# Side-chain swaps in a minibinder designed against Soj

The target was the bacterial sporulation initiation inhibitor protein Soj.

Target sequence: MKIVTVSNQKGGVGKSTTAVHLAMALREKGMRVVFVDLDPQANATKTLTVSGSPVALAASALFGVEPFSLAAGDAITLIEADPLMADMERADPAVLANFKKQVATLASEFDFCIIDTPPTLGLRMTAALIVANYVLSPIELEEYSIDGIEKMLKTVFGVKNKWNPDLNFLGMLPNRFNPRSEAQRETLKQLLSKYAHLLIAAKIGIRSSIPEALSEGKPVWHLKKTAAREAAKEFQEAFSIIFEKMGVAE

Starting binder: MKPLNEEELEEKIEEFREFALENMSEKVASIALDFLDNDPEAGVIINFAYVYFGDEDYDEDYDLEDDNISPALLFVLVFVKFLSYKVRKRR

Folding the sequences together gives this model.
Amino acid sequence: MKIVTVSNQKGGVGKSTTAVHLAMALREKGMRVVFVDLDPQANATKTLTVSGSPVALAASALFGVEPFSLAAGDAITLIEADPLMADMERADPAVLANFKKQVATLASEFDFCIIDTPPTLGLRMTAALIVANYVLSPIELEEYSIDGIEKMLKTVFGVKNKWNPDLNFLGMLPNRFNPRSEAQRETLKQLLSKYAHLLIAAKIGIRSSIPEALSEGKPVWHLKKTAAREAAKEFQEAFSIIFEKMGVAE
Amino acid sequence: MKPLNEEELEEKIEEFREFALENMSEKVASIALDFLDNDPEAGVIINFAYVYFGDEDYDEDYDLEDDNISPALLFVLVFVKFLSYKVRKRR
Repeated sequence: MKIVTVSNQKGGVGKSTTAVHLAMALREKGMRVVFVDLDPQANATKTLTVSGSPVALAASALFGVEPFSLAAGDAITLIEADPLMADMERADPAVLANFKKQVATLASEFDFCIIDTPPTLGLRMTAALIVANYVLSPIELEEYSIDGIEKMLKTVFGVKNKWNPDLNFLGMLPNRFNPRSEAQRETLKQLLSKYAHLLIAAKIGIRSSIPEALSEGKPVWHLKKTAAREAAKEFQEAFSIIFEKMGVAE
Repeated sequence: MKPLNEEELEEKIEEFREFALENMSEKVASIALDFLDNDPEAGVIINFAYVYFGDEDYDEDYDLEDDNISPALLFVLVFVKFLSYKVRKRR
């Protein structure tokens, strides 16, 4: 089983977009997919519920010791966000060992585990990074200074160096990029000057078809509207690079 | 934009040299071309700048003579000016 942690640096609408589209793309390739929603706002949980993903477990159970049994079906299996996720930041650090053990039990039934993280650099993020084979970081340039991105990179590479040396950082993916925003263009130029080797050579624009598709429980490439074609191309380009880095056949 | 292949990259590099020498001050061109020739990140920056900025006119008024601009950032700014020039030429 390959574990992909989607590291989010900022909260808000659309932060789970990349994680949900990645899970749907892998499921369309015939992979058995489990999705773990660690965000108490439950945006990915809501989307995947509308798409018909069966809720198999509450995410808080992965930090406990109670055994569970899951079976992959025809849809993405959902480990849903629950209210206890907000309180998890105050839990005893010993729950990290429980999370690692519980997530490892999924390997018998699933090919991919997608972990969607809250924008908090705390216990839940640390748990997700410790178990990850791959880390993907969608970034929104409006809401980040370079300092915020540098803090996220320090956390990811700190966990890699101390606890998970096999972690592969896939890169930072510009998300909701507005090319008419001077502030966003300036931030992206600065990232290029410092961190080009940590970027993904793709971008996702601000596309109204993306939230529309998610409200229907669909990936954007299932919308028949002409306005969805640009968003679909952007995801296809990004996922072509990501799948190559993960060794997933196209 | 899609990333450049090796042949396309070499072509863009040569066109960029001509653009920098013809359109930038002697100081700015010298710094940008020195970065291009000597910094191992230059090729990666070119490809990613092309992917992110190669599709529209993003030319902006920068004080490129500002001594607080790093050579890497100056290279990015001058290359984005080159891409904007190429977009205007196609229109």

Every structure described here was modeled, and every binding outcome is a prediction drawn from those models, not a measurement.

## 1. p.Ala72Leu

Ala72, in the binder's fourth helix, rested against Soj's Ser193. With leucine there, predicted affinity decreased sharply. Leu72 still touched Ser193, but the binder's Val44 lost the target's Ala196 and its Leu73 lost Gln190, suggesting that the extra bulk disturbed the fit nearby.

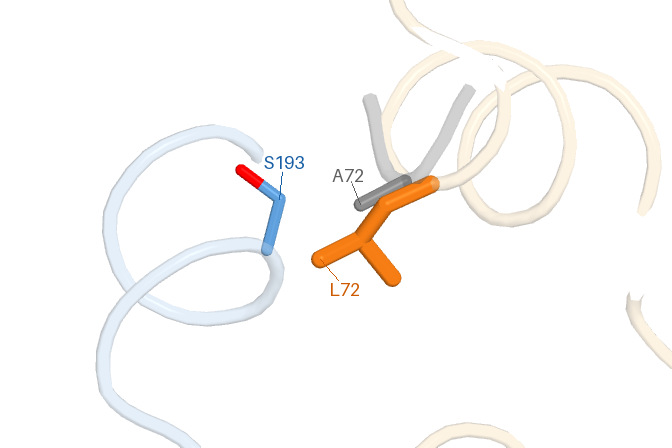
The p.Ala72Leu swap beside Ser193, with the old side chain in gray, the new one in orange and the target in blue. The close-ups each come from a single predicted structure, whose polar contacts are dashed; the text counts only contacts that most of the models share.

## 2. p.Tyr52Leu

In the binder's third helix, Tyr52 packed against Soj's Pro174, Leu188 and Lys203 and hydrogen-bonded to the backbone of Ile200. The swap was strongly disfavored by the calculation. Leucine kept Leu188 and picked up Ala202, but lost the Ile200 bond and the packing on Pro174 and Lys203, probably because it is shorter and has no hydroxyl.

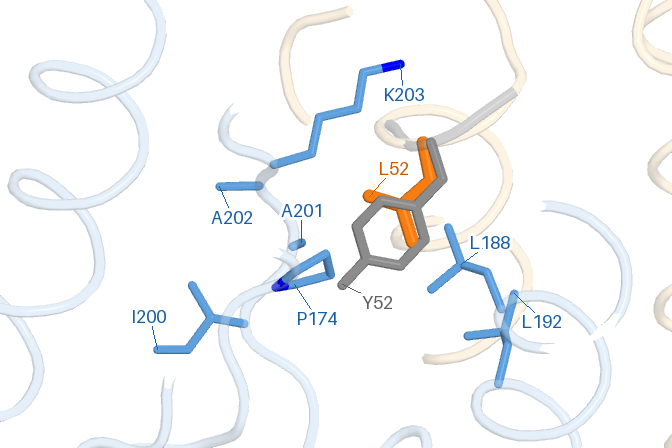
The p.Tyr52Leu swap among Soj's Pro174, Leu188, Ile200 and Lys203.

## 3. p.Phe53Tyr

Next along that helix, Phe53 lay against Arg185, Leu188 and Lys189 on a target helix. Adding a hydroxyl was predicted to be deleterious. Tyr53 kept this packing and gained hydrogen bonds to the backbone of Arg185 and Lys189. Those bonds may not have repaid the cost of taking a polar group out of water.

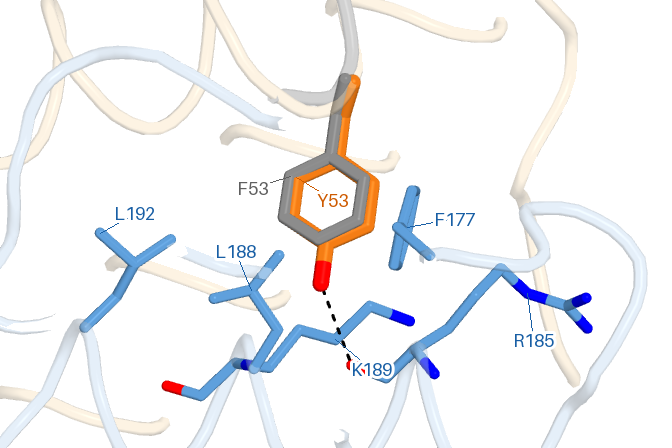
The p.Phe53Tyr swap near Soj's Arg185, Leu188 and Lys189.

## 4. p.Val44Thr/p.Phe48Tyr

Both positions lie in the binder's third helix, where Val44 touched Soj's Ala196 and Phe48 covered Leu192, Leu199, Ile200 and Ala201. Predicted affinity increased, and this mutant became the parent sequence.

Thr44 stayed on Ala196, while Tyr48 gave up Ile200 and hydrogen-bonded to the backbone of Leu199. Backbone groups in a target loop can offer free partners for a hydroxyl, but neither swap was tested alone, so the gain belonged to the pair.

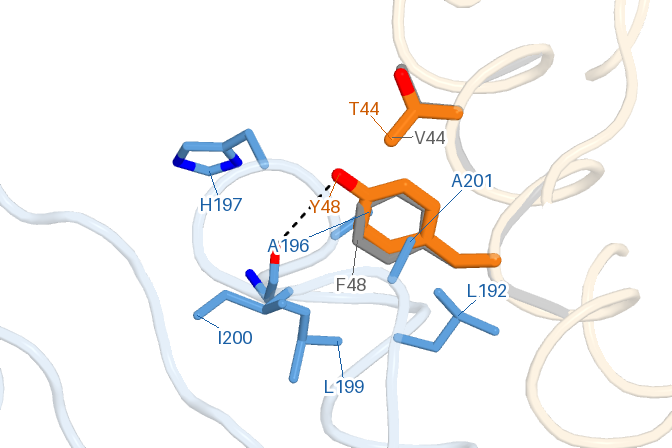
The p.Val44Thr and p.Phe48Tyr swaps beside Soj's Leu192, Ala196, Leu199 and Ala201.

## 5. p.Val51Ile/p.Ala72Ser

The binder's Val51, in the third helix, sat on the target's Ala201, and Ala72 sat on Ser193. The calculation disfavored this combination. Ile51 found no new partner, while Ser72 added a hydrogen bond to the backbone of Ser193. The contacts did not explain the decline.

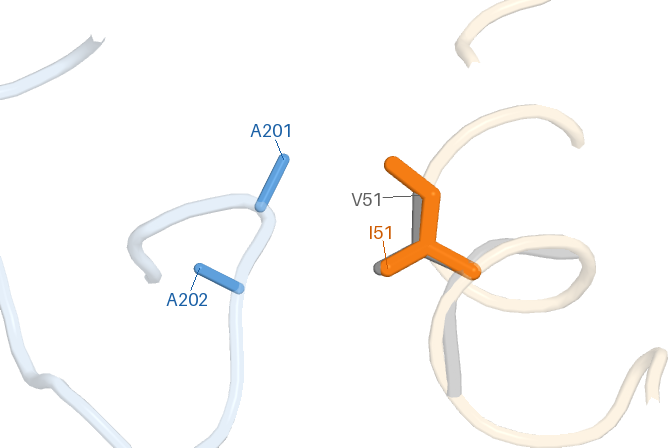
The p.Val51Ile swap next to Soj's Ala201 and Ala202.

## 6. p.Tyr48Asn/p.Glu60Asp

The binder's Tyr48 touched Soj's Leu192, Leu199 and Ala201. Its loop residue Glu60 formed salt bridges with Arg185 and Lys189, but also lay near the like-charged Glu182 and Glu186. Together the swaps were predicted to be beneficial, and both were carried into the parent sequence.

Asn48 packed less extensively but preserved the hydrogen bond to Leu199's backbone, and the binder's Tyr52 gained contact with Leu192. The shorter Asp60 kept the salt bridges while clearing Glu186 in this model. Reduced repulsion may have helped, though the two effects could not be separated.

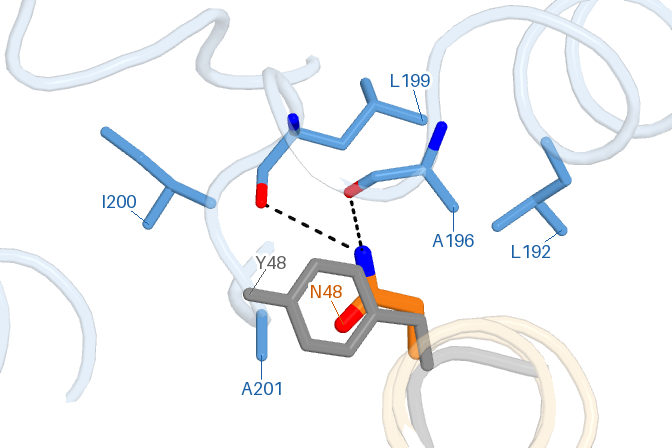
The p.Tyr48Asn swap near Soj's Leu192, Leu199 and Ala201.

## 7. p.Phe53Met/p.Ala72Val

This mutant replaced the binder's ring on Soj's Arg185, Leu188 and Lys189, along with its methyl group on Ser193. Predicted affinity decreased. Both new side chains kept the same partners, but the binder's Glu41 and Asn48 lost their hydrogen bonds to the target backbone. A flexible methionine may have fitted less well than the ring, or a branched valine may have crowded Ser193.

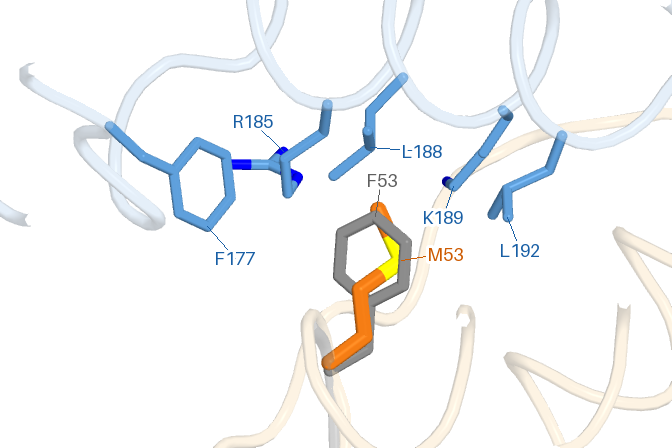
The p.Phe53Met swap against Soj's Arg185, Leu188 and Lys189.

## 8. p.Ala72Ser

Here the binder's Ala72, facing Soj's Ser193, was changed on its own. Serine was predicted to be neutral and was not retained. It again hydrogen-bonded to Ser193's backbone, to no evident benefit, so small size seemed to matter more than polarity. This cast suspicion on Ile51 in mutant 5, although the parent sequence had changed since then.

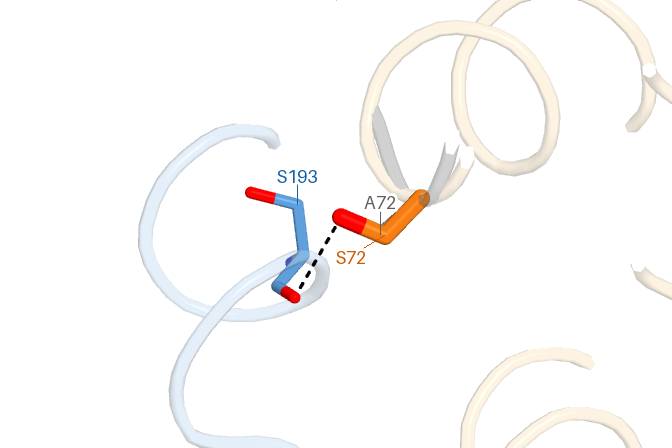
The p.Ala72Ser swap facing Soj's Ser193.

## 9. p.Ile45Arg

Ile45, in the binder's third helix, only grazed the target's Leu192 and Ala196. Arginine left predicted affinity about the same, and the parent sequence stood. Arg45 packed on both residues and hydrogen-bonded to the backbone of Leu192 and Ser193. Meanwhile, the binder's Glu41 and Asn48 lost hydrogen bonds and Thr44 left Ala196, so gains and losses may have canceled.

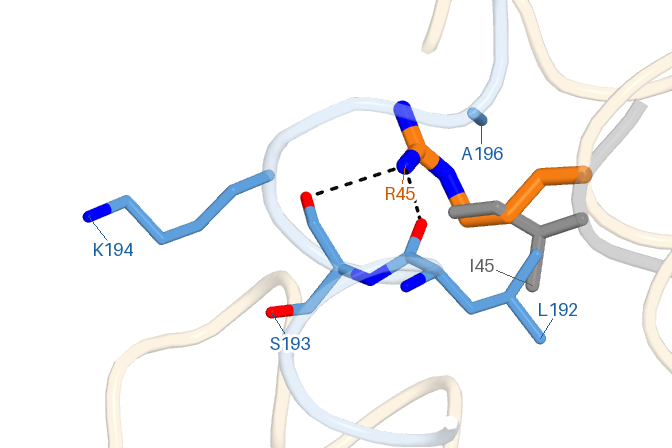
The p.Ile45Arg swap alongside Soj's Leu192, Ser193 and Ala196.

## 10. p.Asn48Arg

The binder's Asn48 touched Soj's Leu192 and Ala201 and bonded to the backbone of Leu199. The calculation was indifferent to arginine, so asparagine stayed. Arg48 kept those interactions and added packing on Leu199, while the binder's Glu41 lost its bond to His197. The site apparently had room for a long side chain without rewarding it.

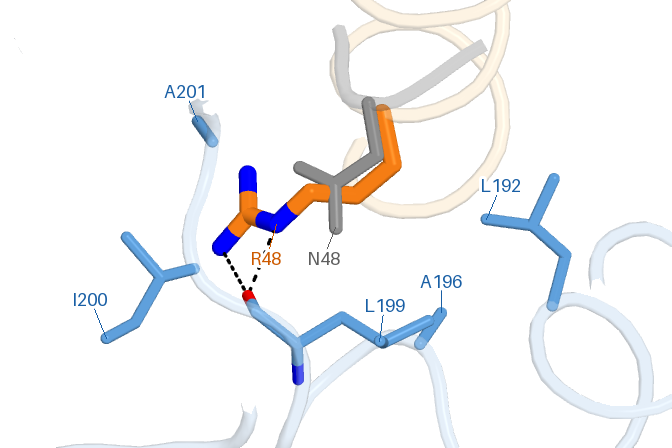
The p.Asn48Arg swap beside Soj's Leu192, Leu199 and Ala201.

## 11. p.Tyr52Met

The binder's Tyr52 now spanned Soj's Pro174, Leu188, Leu192 and Lys203, with its hydrogen bond to Ile200 intact. Methionine was predicted to be deleterious. It held on to the leucines but, like Leu52 before it, lost the Ile200 bond and the packing on Pro174 and Lys203. Hydrophobicity alone seemed insufficient here.

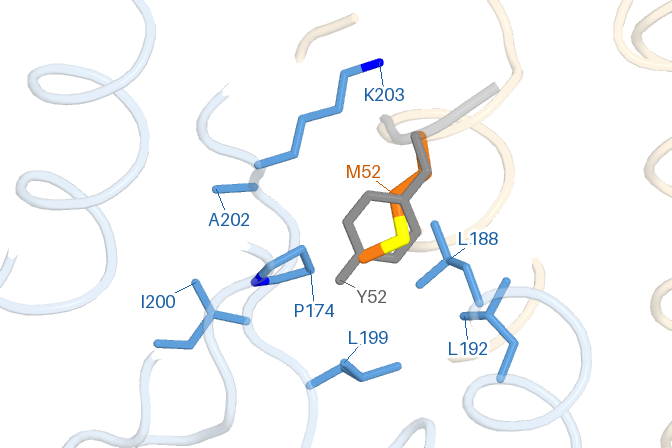
The p.Tyr52Met swap among Soj's Pro174, Leu188, Leu192 and Ile200.

## 12. p.Glu56Leu

Glu56, in a binder loop, made only glancing contact with the target's Arg180. The calculation favored leucine, which joined the parent sequence. Leu56 packed on Pro179, while the binder's Tyr58 gained Arg180 and its Phe53 gained Leu192. A proline ring offers a nonpolar surface that probably suited leucine better than a carboxylate. The gain came even though the binder's Asp60 now lay near Glu186.

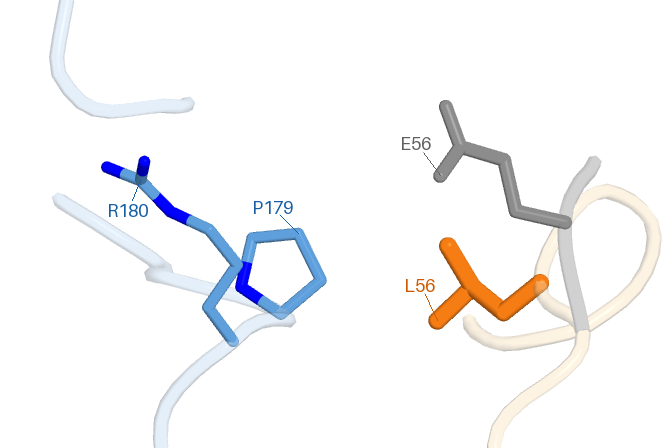
The p.Glu56Leu swap next to Soj's Pro179 and Arg180.

## 13. p.Tyr52Phe/p.Leu56Phe

These swaps altered the binder's tyrosine bonded to Soj's Ile200 and its leucine on Pro179. Predicted affinity went down. Phe52 retained much of the ring's packing, but lost Leu192 and could not make the Ile200 bond, while Phe56 found no stable contact with the target. Either loss could have been responsible, and a new salt bridge from the binder's Asp55 to Lys203 did not compensate.

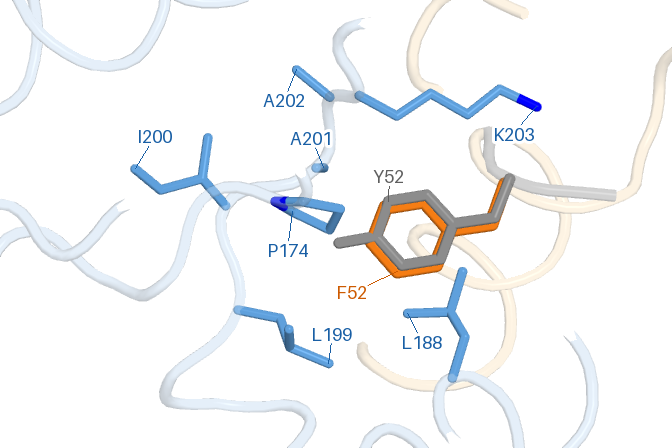
The p.Tyr52Phe swap near Soj's Pro174, Leu188, Ile200 and Lys203.

## 14. p.Tyr62Asn

The binder's loop residue Tyr62 leaned on the target's Glu186 and hydrogen-bonded to it and to Lys189. The swap was predicted to be neutral and was not adopted. Asn62 kept only the bond to Glu186, suggesting that the ring and the Lys189 bond contributed little.

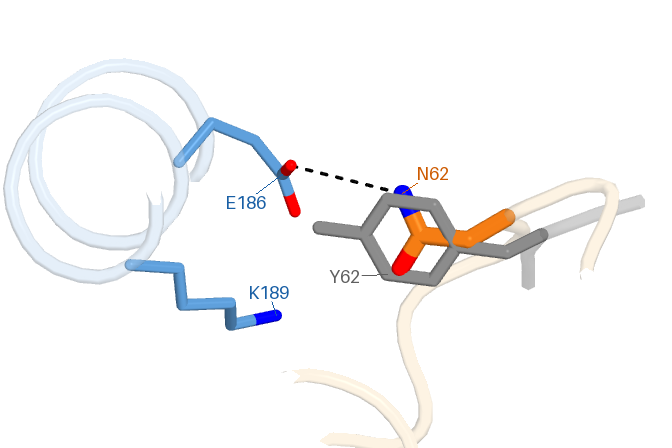
The p.Tyr62Asn swap beside Soj's Glu186 and Lys189.

## 15. p.Glu41Leu

Glu41, in the binder's third helix, packed against Soj's His197 and bonded to its backbone. Predicted affinity hardly moved, and glutamate remained. Leu41 merely brushed His197, while the binder's Ile45 gained Ala196. The hydrogen bond was either worth little or offset by that packing.

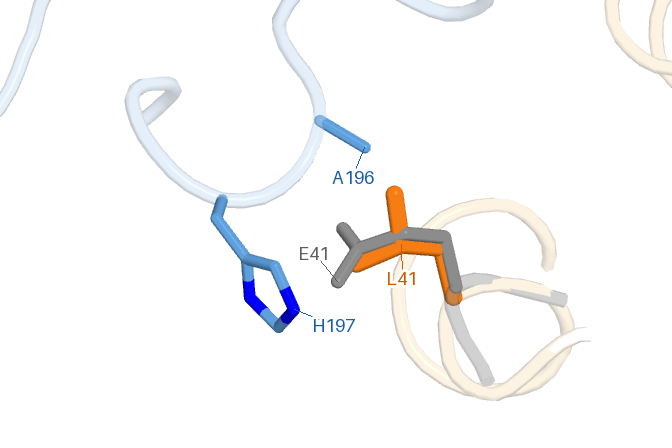
The p.Glu41Leu swap near Soj's Ala196 and His197.

## 16. p.Leu77Val

In the binder's fourth helix, Leu77 scarcely reached the target's Lys189. Valine was neither favored nor disfavored by the calculation, leaving the parent sequence unchanged. Val77 was just as marginal a contact, which probably explains the tolerance. Packing on Lys189 shifted from the binder's Val80 to its Tyr62 and Leu73.

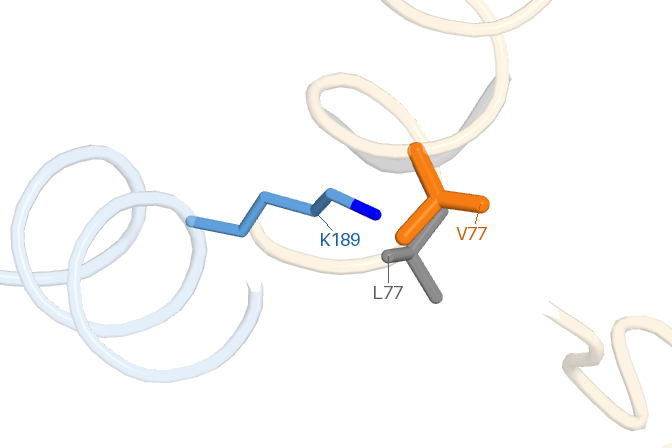
The p.Leu77Val swap near Soj's Lys189.

## 17. p.Asn48Val

In this parent sequence, Asn48 touched Soj's Leu192 and Ala201, and its hydrogen bond went to the backbone of Ala196. Valine was predicted to be neutral and was not kept. It packed on Leu192 and Leu199 with no side-chain hydrogen bond, implying that nonpolar contact could serve about equally well.

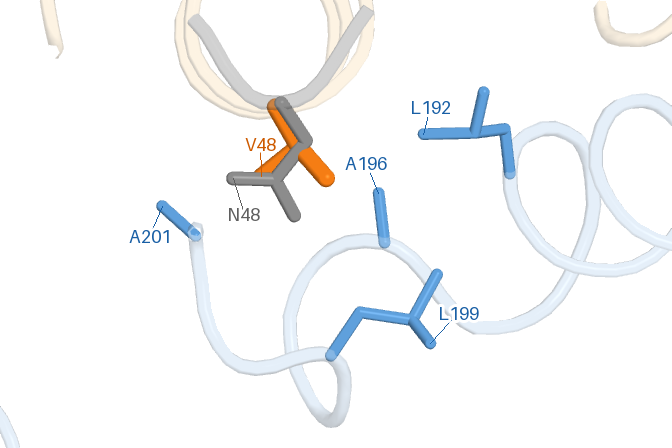
The p.Asn48Val swap among Soj's Leu192, Ala196, Leu199 and Ala201.

## What Soj wants from a binder

The best design was mutant 12, which differed from the start by p.Val44Thr/p.Phe48Asn/p.Glu56Leu/p.Glu60Asp. Its predicted binding was far better than the starting binder's, and its interface was modeled with confidence.

Final binder: MKPLNEEELEEKIEEFREFALENMSEKVASIALDFLDNDPEAGTIINNAYVYFGDLDYDDDYDLEDDNISPALLFVLVFVKFLSYKVRKRR

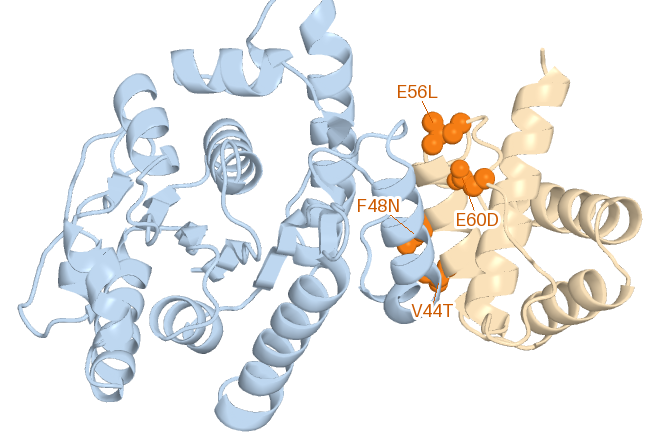
The final complex, with Soj in pale blue, the binder in pale orange and the side chains that differ from the start as orange spheres.

The predictions favored an aromatic center on the binder. Tyrosine at 52 reached Soj's Pro174, Leu188, Leu192 and Lys203 while bonding to Ile200's backbone, and phenylalanine at 53 covered Arg185, Leu188, Lys189 and Leu192. Every mutant that altered either was disfavored.

In the binder's loop, the calculation preferred leucine to glutamate at 56, against the target's Pro179. Asp60, bridging Arg185 and Lys189, and Thr44, on Ala196, were favored only as members of paired swaps. The binder's Tyr58, Leu73, Val76 and Val80 also lined the interface but went untested.

Binder position 72 did best with a small residue, alanine or serine, against Soj's Ser193. Position 48 accepted asparagine, arginine or valine, and positions 41, 45, 62 and 77 each tolerated the swap tried. The predictions argued against adding bulk at 72 and possibly 51, giving up the tyrosine at 52, or assuming that an extra hydrogen bond would strengthen binding.